# Problems in binder design: a minibinder against a methylated-DNA--protein-cysteine methyltransferase

The target is a methylated-DNA--protein-cysteine methyltransferase from Pseudomonadota, a member of a family that repairs alkylated DNA by moving the alkyl group onto one of its own cysteines.

Target sequence: MHFHDTLETPLGQILLAATAQGLSSVVFTERVPDGRPNTITDRAKRQLRAYFDGDVRDFSVPLDVAGTAFQKQVWRALATIEYGRTCAYRDIAEQIGNPKAVRAVGLANGKNPVAIIVPCHRVIGADGSLTGYASGVDRKAWLLKHEQAQ

The binder is a minibinder of 92 residues, built from helices.

Starting design: MSVEEFEQKLFDKYGLSEANQAVVRGIFEGEEVEEVKEKAKELLSQEEKDYLIKVLNEAADEIKSYFYRMFGDEVSDDVMYVVGEVIEAMKQ

Here is the predicted structure of the unmutated complex.
């Protein structure tokens, strides 16, 4: 059974999706469907609101994401990037014990189903460029600036 | 545009065979370079190899630009490294 809710943010509407086990999706959306919340979406919504307000740096809501074993490995590694910090794709590849997998890490980063909470916006080019982001480069830049201002 | 959409754009533009498409997916979607090289050698006819070499050379700048814009320098450099390795493997 799937649950969902929405949250208004400075970056637009976010659609939150969860199972009974955990948060499965955080994506930016133009649509605001009728909500069907549970305790997971309630927690995620509260924590994301606090994140945007500058009151929270870390998230504690449990995740229940779909993906390959490799994708999940990458997303777990992303979660270790500290608030206000950034790293390169090769840093993630090294962290998961597969330094040759830079292309695959990049793809997995781009397929992150849980924006912000899994901080794919914190991975940037080794040259410092804010290239590509599933939710748009403008949103990525905003999130990084937000975290650095706190 | 997603990697899958970019792939399809290239497949349509150049009329790549199913076998050539499988090799390109290996390059773009992060398969191990030695596995992609072996796939190219095992799966492709000589005609398919010759055509794929031509296409990869012709599309090199477009491929590099797409991956740089979407993922940055490290991923783009790795993609282009693997493109080069696969081309050399197909030439034997």
């Amino acid at each position: 059974m799937h649950f969902h809710d929405t949250l208004e943010t400075p970056l637009g509407q976010i659609l939150l999706a969860a199972t009974a086990q955990g948060l499965s999706s955080v994506v930016f959306t133009e649509r605001v469907p009728d909500g069907r919340p549970n305790t997971i979406t309630d927690r995620a919504k509260r924590q994301l609101r606090a994140y945007f307000d500058g009151d929270v740096r870390d998230f504690s809501v449990p995740l229940d994401v779909a993906g390959t074993a490799f994708q999940k490995q990458v997303w777990r590694a992303l979660a270790t990037i500290e608030y206000g910090r950034t790293c390169a794709y090769r840093d993630i590849a090294e962290q998961i014990g597969n330094p040759k997998a830079v292309r695959a890490v990049g793809l997995a980063n781009g397929k992150n189903p849980v924006a912000i909470i899994v901080p794919c916006h914190r991975v940037i080019g080794a040259d410092g460029s804010l290239t590509g982001y599933a939710s748009g480069v403008d949103r990525k830049a905003w999130l990084l600036k937000h975290e650095q201002a706190q | 545009m997603s990697v899958e959409e970019f792939e399809q754009k290239l497949f349509d533009k150049y009329g790549l065979s199913e076998a050539n498409q499988a090799v390109v997916r290996g390059i773009f979607e992060g398969e191990e370079v030695e596995e992609v090289k072996e796939k190219a050698k095992e799966l492709l006819s000589q005609e398919e190899k010759d055509y794929l070499i031509k296409v990869l050379n012709e599309a090199a700048d477009e491929i590099k630009s797409y991956f740089y814009r979407m993922f940055g320098d490290e991923v783009s450099d790795d993609v282009m490294y693997v493109v080069g390795e696969v081309i050399e493997a197909m030439k034997q």

All structures and all changes in binding described here are computed, not measured.

The starting design lays three parts of itself on the target. Near its beginning, V3 packs on target L107 and E4 forms a salt bridge with target K111. Around the end of helix 2, the backbones of G26, I27 and E31 hydrogen-bond to target R103, while E29 packs on L107. The largest share comes from the end of helix 4 and the start of helix 5. There F71 packs on target G106 and L107, D73 reaches the backbone of target A126 and D127, E74 pairs with target R90, V75 packs on target Y89 and V102, and D78 pairs with R103. The backbones of M70 and G72 bond to target G132 and T131.

Each trial below edits the reference, meaning the best design so far. An edit is carried forward only when its trial yields a new reference.

Trial 1. Position 73 opens helix 5, beside a target loop. What does the edit D to V at position 73 do?
Result: It is a poorer predicted binder, and the reference stays. In the reference, the D73 side chain hydrogen-bonds to the backbone of target A126 and D127 and packs on both, despite the like charge of D127. V73 only grazes D127, and the nearby hydrogen bond from binder Y68 to D127 disappears too. A likely reason is that valine has no polar group to replace the lost hydrogen bonds.

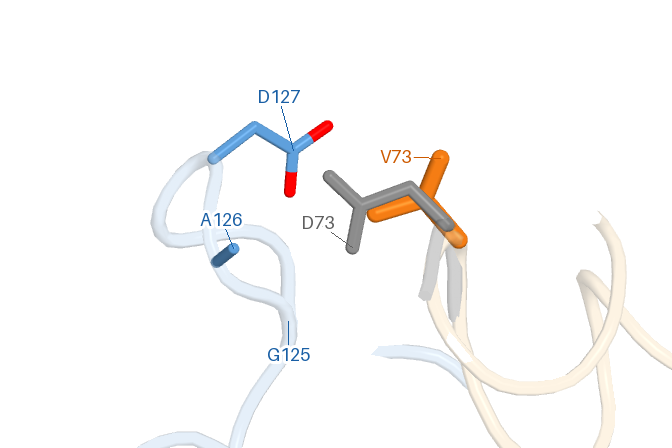
Close-up of D73V, with the old side chain in gray, the new one in orange and target residues G125, A126 and D127 in blue. Only one of the repeated predictions is pictured each time, with dashes for its possible hydrogen bonds; only those that persist from model to model count as bonds in the text.

Trial 2. Position 78 lies further along helix 5, facing target R103. What follows from the edit D to Y at position 78?
Result: Predicted binding is far weaker, so the reference is unchanged. D78 packs on R103 and forms a salt bridge with it. The model does not settle where Y78 goes, so its new contacts cannot be read. Tyrosine is larger and carries no negative charge, and either difference may contribute to the loss.

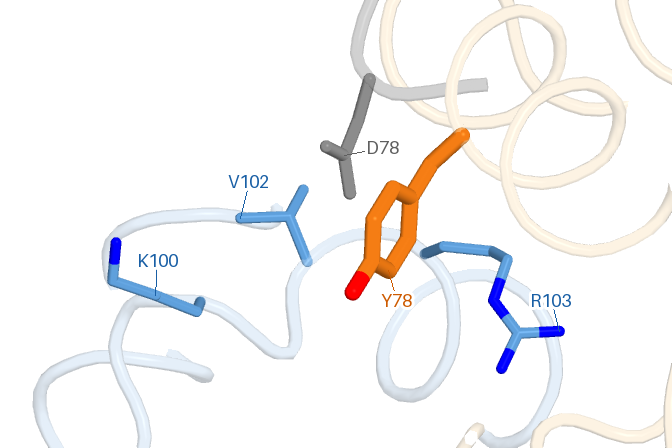
Close-up of D78Y with target residues K100, V102 and R103.

Trial 3. Three edits fall around the turn between helices 4 and 5: F to L at position 71, D to R at position 73 and V to Y at position 75. How does the set fare?
Result: It is expected to reduce affinity greatly, and the reference stays. F71 packs on target G106 and L107, D73 holds the backbone of A126 and D127, and V75 packs on Y89 and V102. None of the three replacements is placed reliably. Arginine cannot supply the carboxylate of D73, which may be part of the cost, but the trial does not separate the edits.

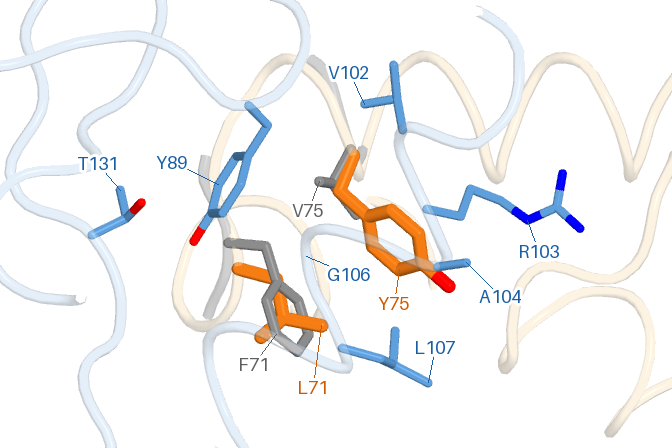
Close-up of F71L and V75Y, the variant laid onto the earlier design's pose, with target residues Y89, V102, R103, A104, G106, L107 and T131.

Trial 4. Position 74, in helix 5, sits near target R90. What does the edit E to D at position 74 change, given that it keeps the charge but shortens the side chain?
Result: It is a better predicted binder and becomes the reference, so D74 is carried forward. E74 has a salt bridge with R90, hydrogen bonds to the backbone of Y89 and R90, and packing on R90 and A126. D74 keeps the salt bridge, the backbone bond at R90 and the packing there, while binder F71 now also packs on Y89. The shorter acid may simply fit more closely here.

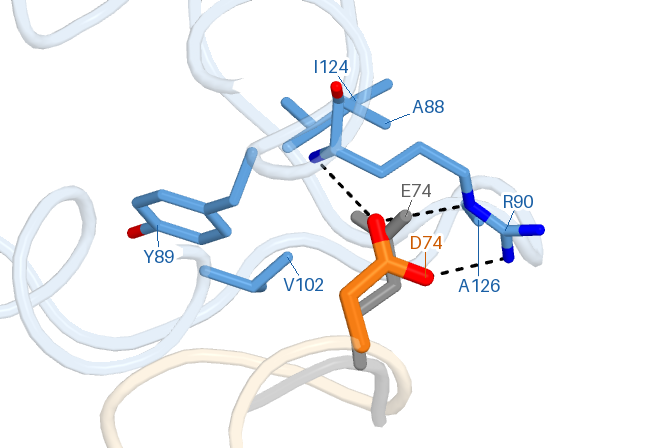
Close-up of E74D with target residues A88, Y89, R90, V102, I124 and A126.

Trial 5. Two edits come together: F to L at position 28 in helix 2, and D to N at position 78 in helix 5. Do they shift the prediction?
Result: Predicted binding is about the same, and the reference is kept. Residue 28 touches target L107 only lightly before and after. N78 loses the salt bridge with R103 but keeps the side-chain hydrogen bond to its backbone, and packs on V102 as well as R103. Binder V75 gains packing on R103, while F71 loses its packing on L107. Asparagine's polar amide may offset the missing charge.

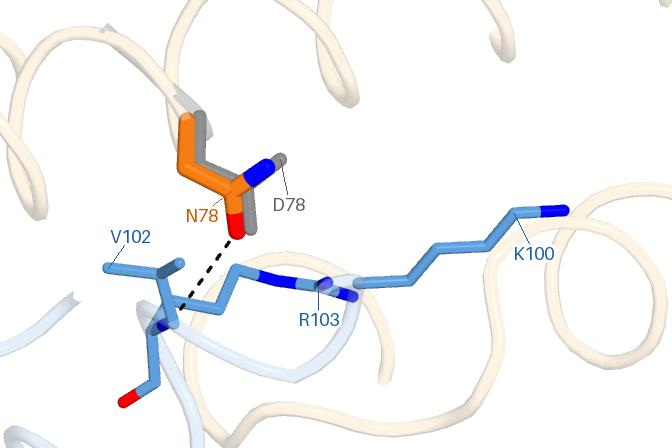
Close-up of D78N with target residues K100, V102 and R103.

Trial 6. Position 71 ends helix 4 over a mostly nonpolar patch. What does the edit F to W at position 71 bring?
Result: There is no clear change in predicted binding, and the reference stays. W71 keeps the packing of F71 on target Y89, G106 and L107, and its side chain adds a hydrogen bond to the backbone of G106. Binder V75 also gains packing on R103. One aromatic ring system seems to stand in well for the other, although the extra contacts bring no predicted gain.

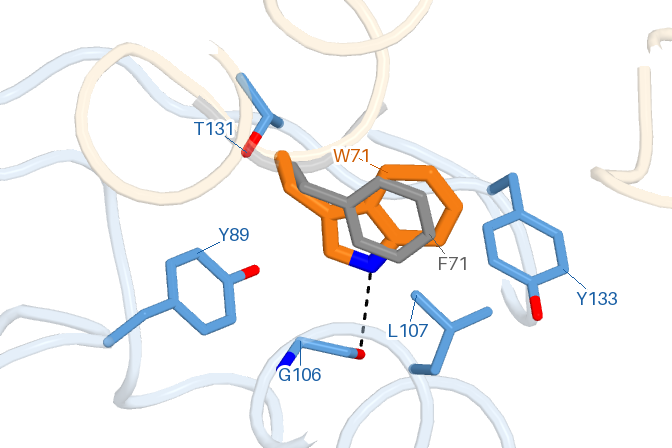
Close-up of F71W with target residues Y89, G106, L107, T131 and Y133.

Trial 7. Three edits are spread over the interface: E to V at position 29, Y to E at position 68 and D to V at position 78. What is their joint effect?
Result: Predicted binding is far weaker, and the reference is unchanged. E29 packs on target L107, Y68 hydrogen-bonds to D127, and D78 holds R103 through charge and a hydrogen bond. All three new side chains lack a dependable placement. E68 would put a negative charge near the acidic D127, a plausible source of repulsion, though the loss cannot be assigned to one edit.

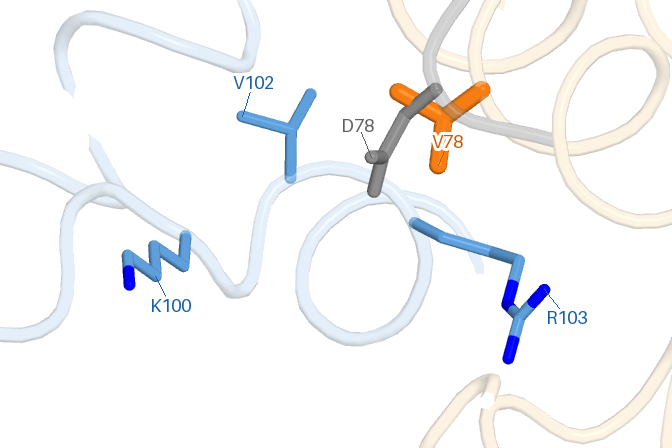
Close-up of D78V with target residues K100, V102 and R103.

Trial 8. Now F to W at position 71 is joined by D to V at position 73 and V to W at position 79 in helix 5. Does the combination hold?
Result: It is a much poorer predicted binder, and the reference stays. The reference has F71 on Y89, G106 and L107, D73 on the backbone of A126 and D127, and V79 packed on R103. The model is unsure of all three replacements. F71W alone is neutral and D73V alone is unfavorable, so the loss more likely involves positions 73 and 79.

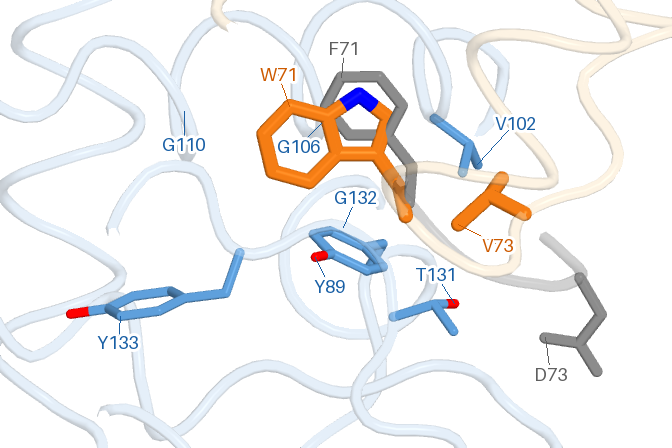
Close-up of F71W and D73V with target residues Y89, V102, G106, G110, T131, G132 and Y133.

Trial 9. Two edits flank the turn: M to Q at position 70 and D to G at position 73. What happens?
Result: The pair is expected to reduce affinity greatly, so nothing is carried forward. M70 shares a backbone-to-backbone hydrogen bond with target G132, whereas Q70 has only slight contact with T131, G132 and Y133. G73 keeps no lasting contact with the target. Glycine has no side chain to replace the bonds of D73, which probably accounts for some of the loss.

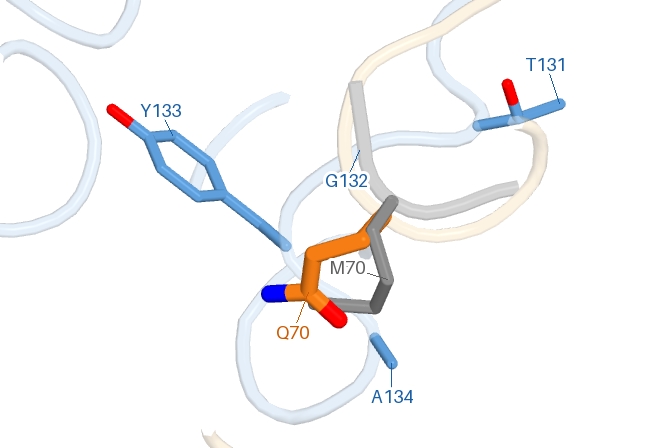
Close-up of M70Q with target residues T131, G132, Y133 and A134.

Trial 10. Here F to H at position 28 is paired with D to Q at position 73. Can a polar but uncharged side chain serve at 73?
Result: Predicted binding is far weaker, and the reference stays. H28 touches L107 as lightly as F28 does. Q73 merely brushes D127, without the hydrogen bonds D73 makes to the backbone of A126 and D127, and new packing of V75 on R103 does not rescue the design. Polarity alone seems insufficient at 73, although H28 may share the blame.

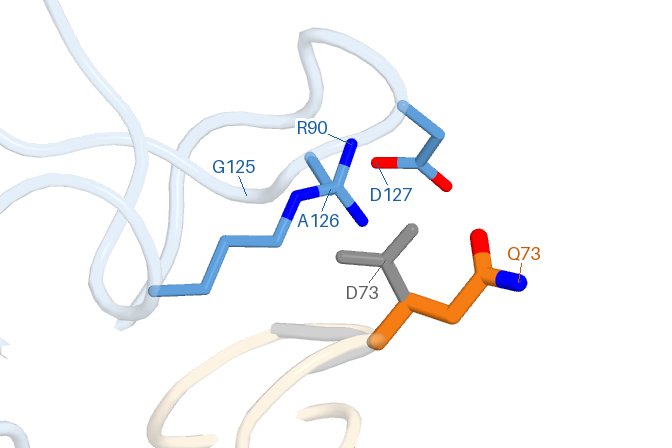
Close-up of D73Q with target residues R90, G125, A126 and D127.

Trial 11. Three edits combine: F to L at position 28, R to K at position 69 in helix 4, and F to W at position 71. Do they add up to anything?
Result: The set is a better predicted binder and becomes the reference, carrying forward L28, K69 and W71. L28 still touches L107 lightly. K69 loses the backbone bond of R69 to G132. W71 packs on Y89, G106 and L107 and hydrogen-bonds to the backbone of G106; V75 gains packing on R103, while E29 loses its packing on L107. Since F71W alone is neutral, the gain belongs to the set, and the contacts do not show its source.

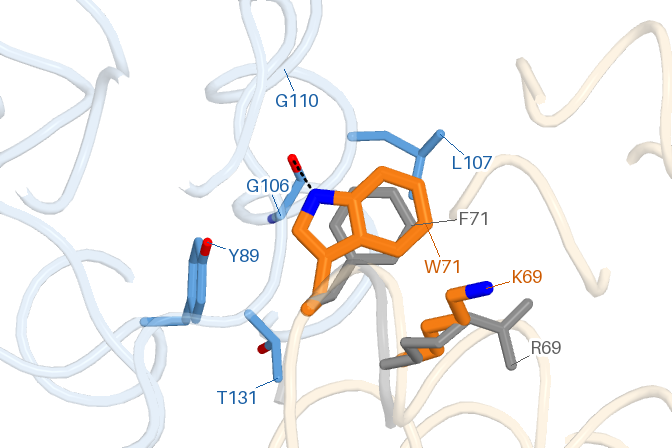
Close-up of F71W and R69K with target residues Y89, G106, L107, G110 and T131.

Trial 12. The edits are E to P at position 4 in helix 1, E to Q at position 32 in a loop, and M to V at position 70. What do they do together?
Result: They are expected to reduce affinity greatly, and the reference holds. P4 loses the salt bridge that E4 makes with target K111. Q32 stays in faint contact with N98, and V70 keeps the backbone bond to G132, but D74 no longer packs on V102. Loss of the charge pair at K111 is a plausible contributor, not a proven one.

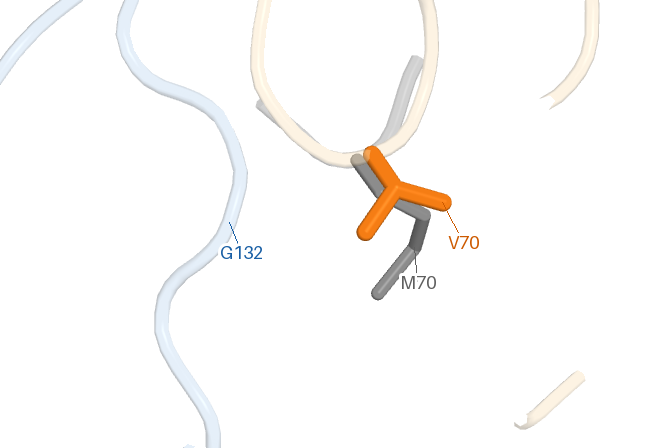
Close-up of M70V with target residue G132.

Trial 13. Two acidic positions are edited: E to K at position 4 and D to N at position 74. How much does their charge matter?
Result: Predicted binding is far weaker, and the reference is unchanged. E4 pairs with K111, and D74 pairs with R90, bonds to its backbone and packs on Y89, V102 and A126. Neither new side chain settles into a trustworthy position. K4 would face K111 with like charge, so repulsion is a reasonable inference, but the two edits are not separated.

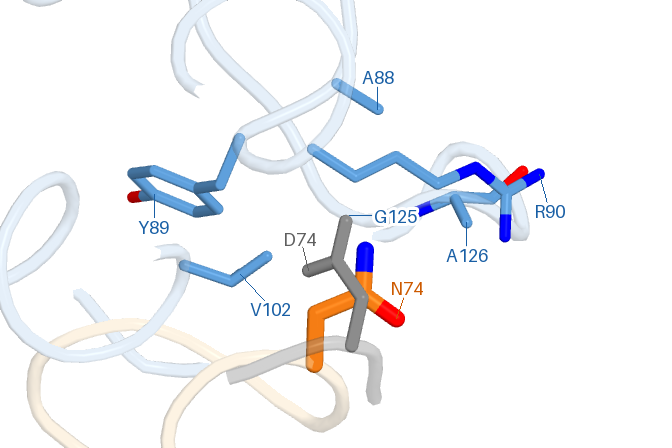
Close-up of D74N with target residues A88, Y89, R90, V102, G125 and A126.

Trial 14. The edits are E to R at position 29, M to W at position 70, and D to E at position 74, which restores the original residue there. What results?
Result: This is a far poorer predicted binder, and the reference stays. E29 touches L107 lightly, M70 bonds to G132 through its backbone, and D74 holds R90 while packing on its neighbors. The modelled positions of all three replacements are uncertain. The longer acid at 74 may fit less well, in line with the E74D result, but R29 and W70 could matter as much.

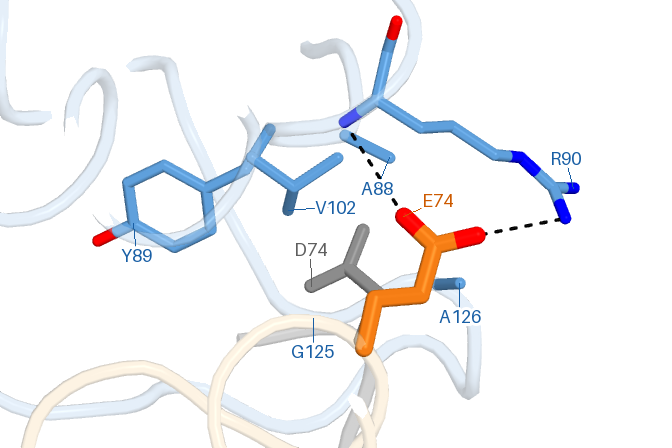
Close-up of D74E with target residues A88, Y89, R90, V102, G125 and A126.

Trial 15. V to P at position 3, V to E at position 36 in helix 3, and M to L at position 70 are made together. Is this milder set tolerated?
Result: Predicted binding is weaker, so the reference is kept. P3 still packs on L107, E36 touches R103 as slightly as V36 does, and L70 keeps the backbone bond to G132 and adds packing on Y133. The backbone bond to R103 passes from E31 to G30, and E31 packs on F70. These contacts do not explain the loss.

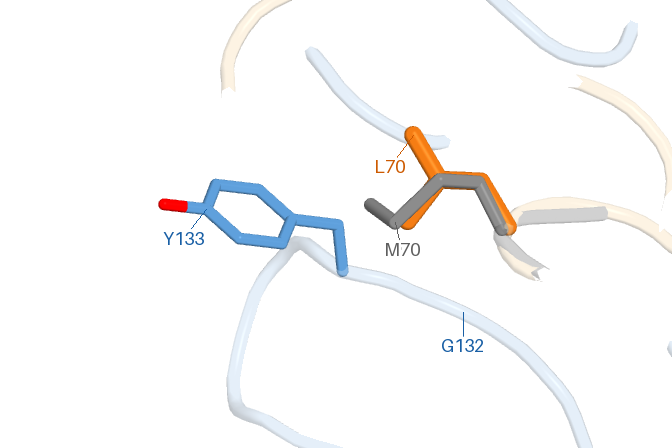
Close-up of M70L with target residues G132 and Y133.

Trial 16. Position 30 is in the loop after helix 2. What does the edit G to E at position 30 do on its own?
Result: It is expected to reduce affinity, and the reference stays. G30 has only light contact with target R103 and A104. E30 packs on A104, and E29 regains packing on L107. The added contacts do not account for the loss; lost flexibility in the loop is one possibility.

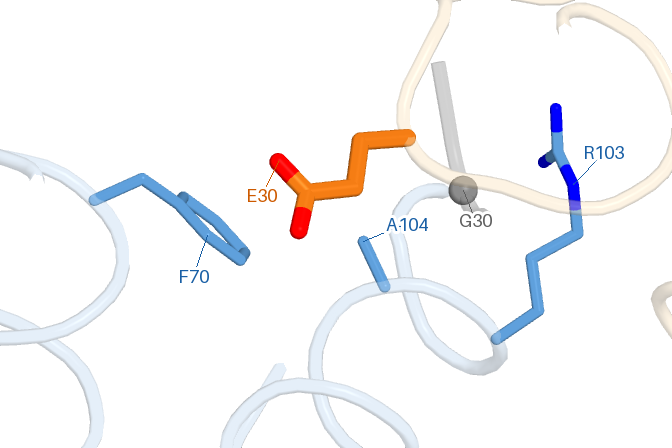
Close-up of G30E with target residues F70, R103 and A104.

Trial 17. G to E at position 30 returns, now with E to D at position 34 in helix 3 and V to I at position 83 in helix 5. Does the company change the answer?
Result: Predicted binding is stronger, and this design becomes the reference, carrying forward E30, D34 and I83. The backbone of E30 now hydrogen-bonds to R103, replacing the bond from E31, which packs on F70 instead; E29 packs on L107. Residues 34 and 83 do not touch the target before or after. Because G30E alone is unfavorable, one or both of them may help indirectly, through the binder's own fold.

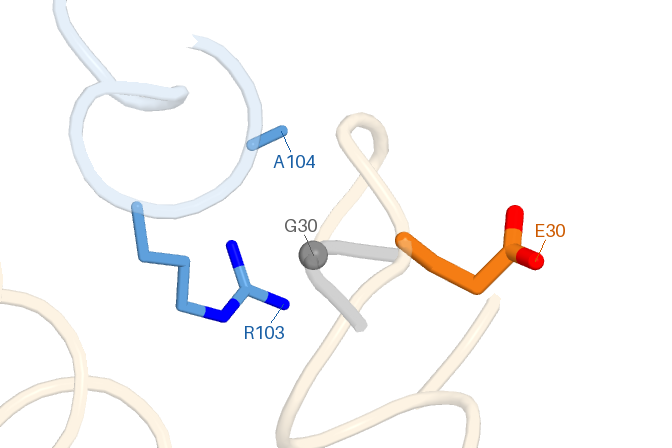
Close-up of G30E with target residues R103 and A104.

Trial 18. The edits are G to A at position 26 in helix 2 and D to N at position 78. What do they achieve together?
Result: The pair is a better predicted binder and becomes the reference, carrying forward A26 and N78. A26 keeps the backbone bond to R103. N78 gives up the salt bridge with R103 but keeps its packing and side-chain hydrogen bonds to the backbone of V102 and R103, adding one to K100. D74 also packs on R90. Asparagine's polar amide suits this exposed backbone, though the share due to each edit is unknown.

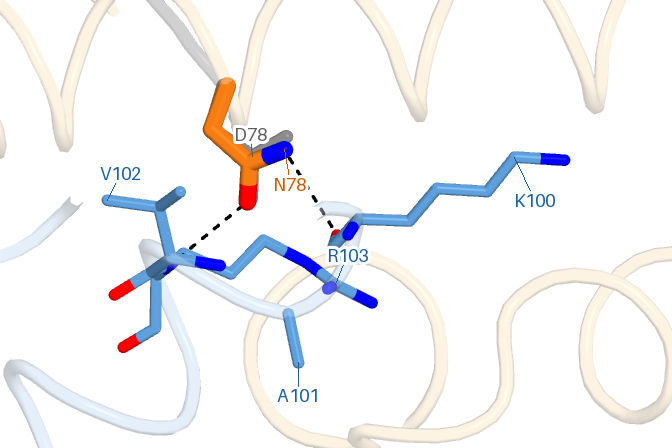
Close-up of D78N with target residues K100, A101, V102 and R103.

The last reference is the overall best, and its predicted binding is far stronger than that of the starting design. It carries G26A, F28L, G30E, E34D, R69K, F71W, E74D, D78N and V83I.

Final design: MSVEEFEQKLFDKYGLSEANQAVVRAILEEEEVDEVKEKAKELLSQEEKDYLIKVLNEAADEIKSYFYKMWGDDVSDNVMYVIGEVIEAMKQ

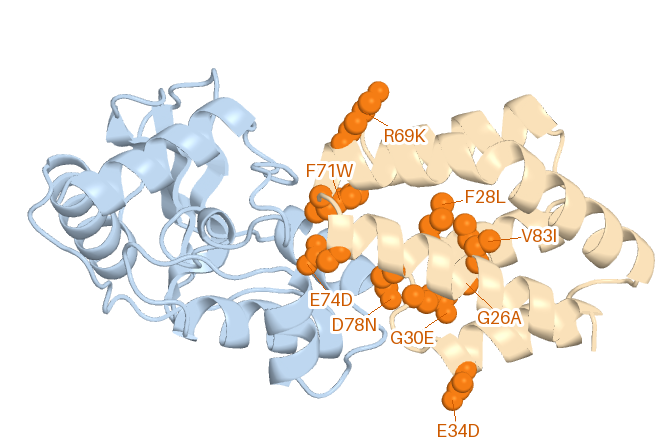
The whole final complex, with the target in pale blue, the binder in pale orange and the side chains that differ from the start as orange spheres.

What does this target want from a binder? The predictions favor a compact contact built on the end of helix 4 and the start of helix 5, supported by helix 1 and the loop after helix 2.

At position 73 they favor aspartate, whose side chain reaches the backbone of target A126 and D127. Valine alone is worse, and every set with valine, arginine, glycine or glutamine there also loses. At 74 a short acid facing R90 is favored: aspartate beats glutamate in isolation, while the asparagine result is clouded by a second edit. At 78 a small side chain able to hydrogen-bond to the backbone around V102 and R103 looks best. Aspartate and asparagine both serve, tyrosine alone is very unfavorable, and valine fails in a mixed set.

At 71 a large aromatic ring suits the patch formed by Y89, G106 and L107. Phenylalanine and tryptophan are about equal when compared directly, and leucine appears only in a losing set. At 70 methionine is the safest choice, since all four replacements occur in losing sets, though never alone. At position 4 glutamate opposite K111 is likewise prudent, with the same doubt. Near R103, backbone hydrogen bonds from helix 2 and its following loop recur in the better designs, and glutamate at 30 is favored only alongside the edits at 34 and 83.

The main things to avoid are losing the aspartate at 73, placing bulk at 78, and judging an edit by its contact list alone, since several predicted gains and losses here have no visible cause at the interface.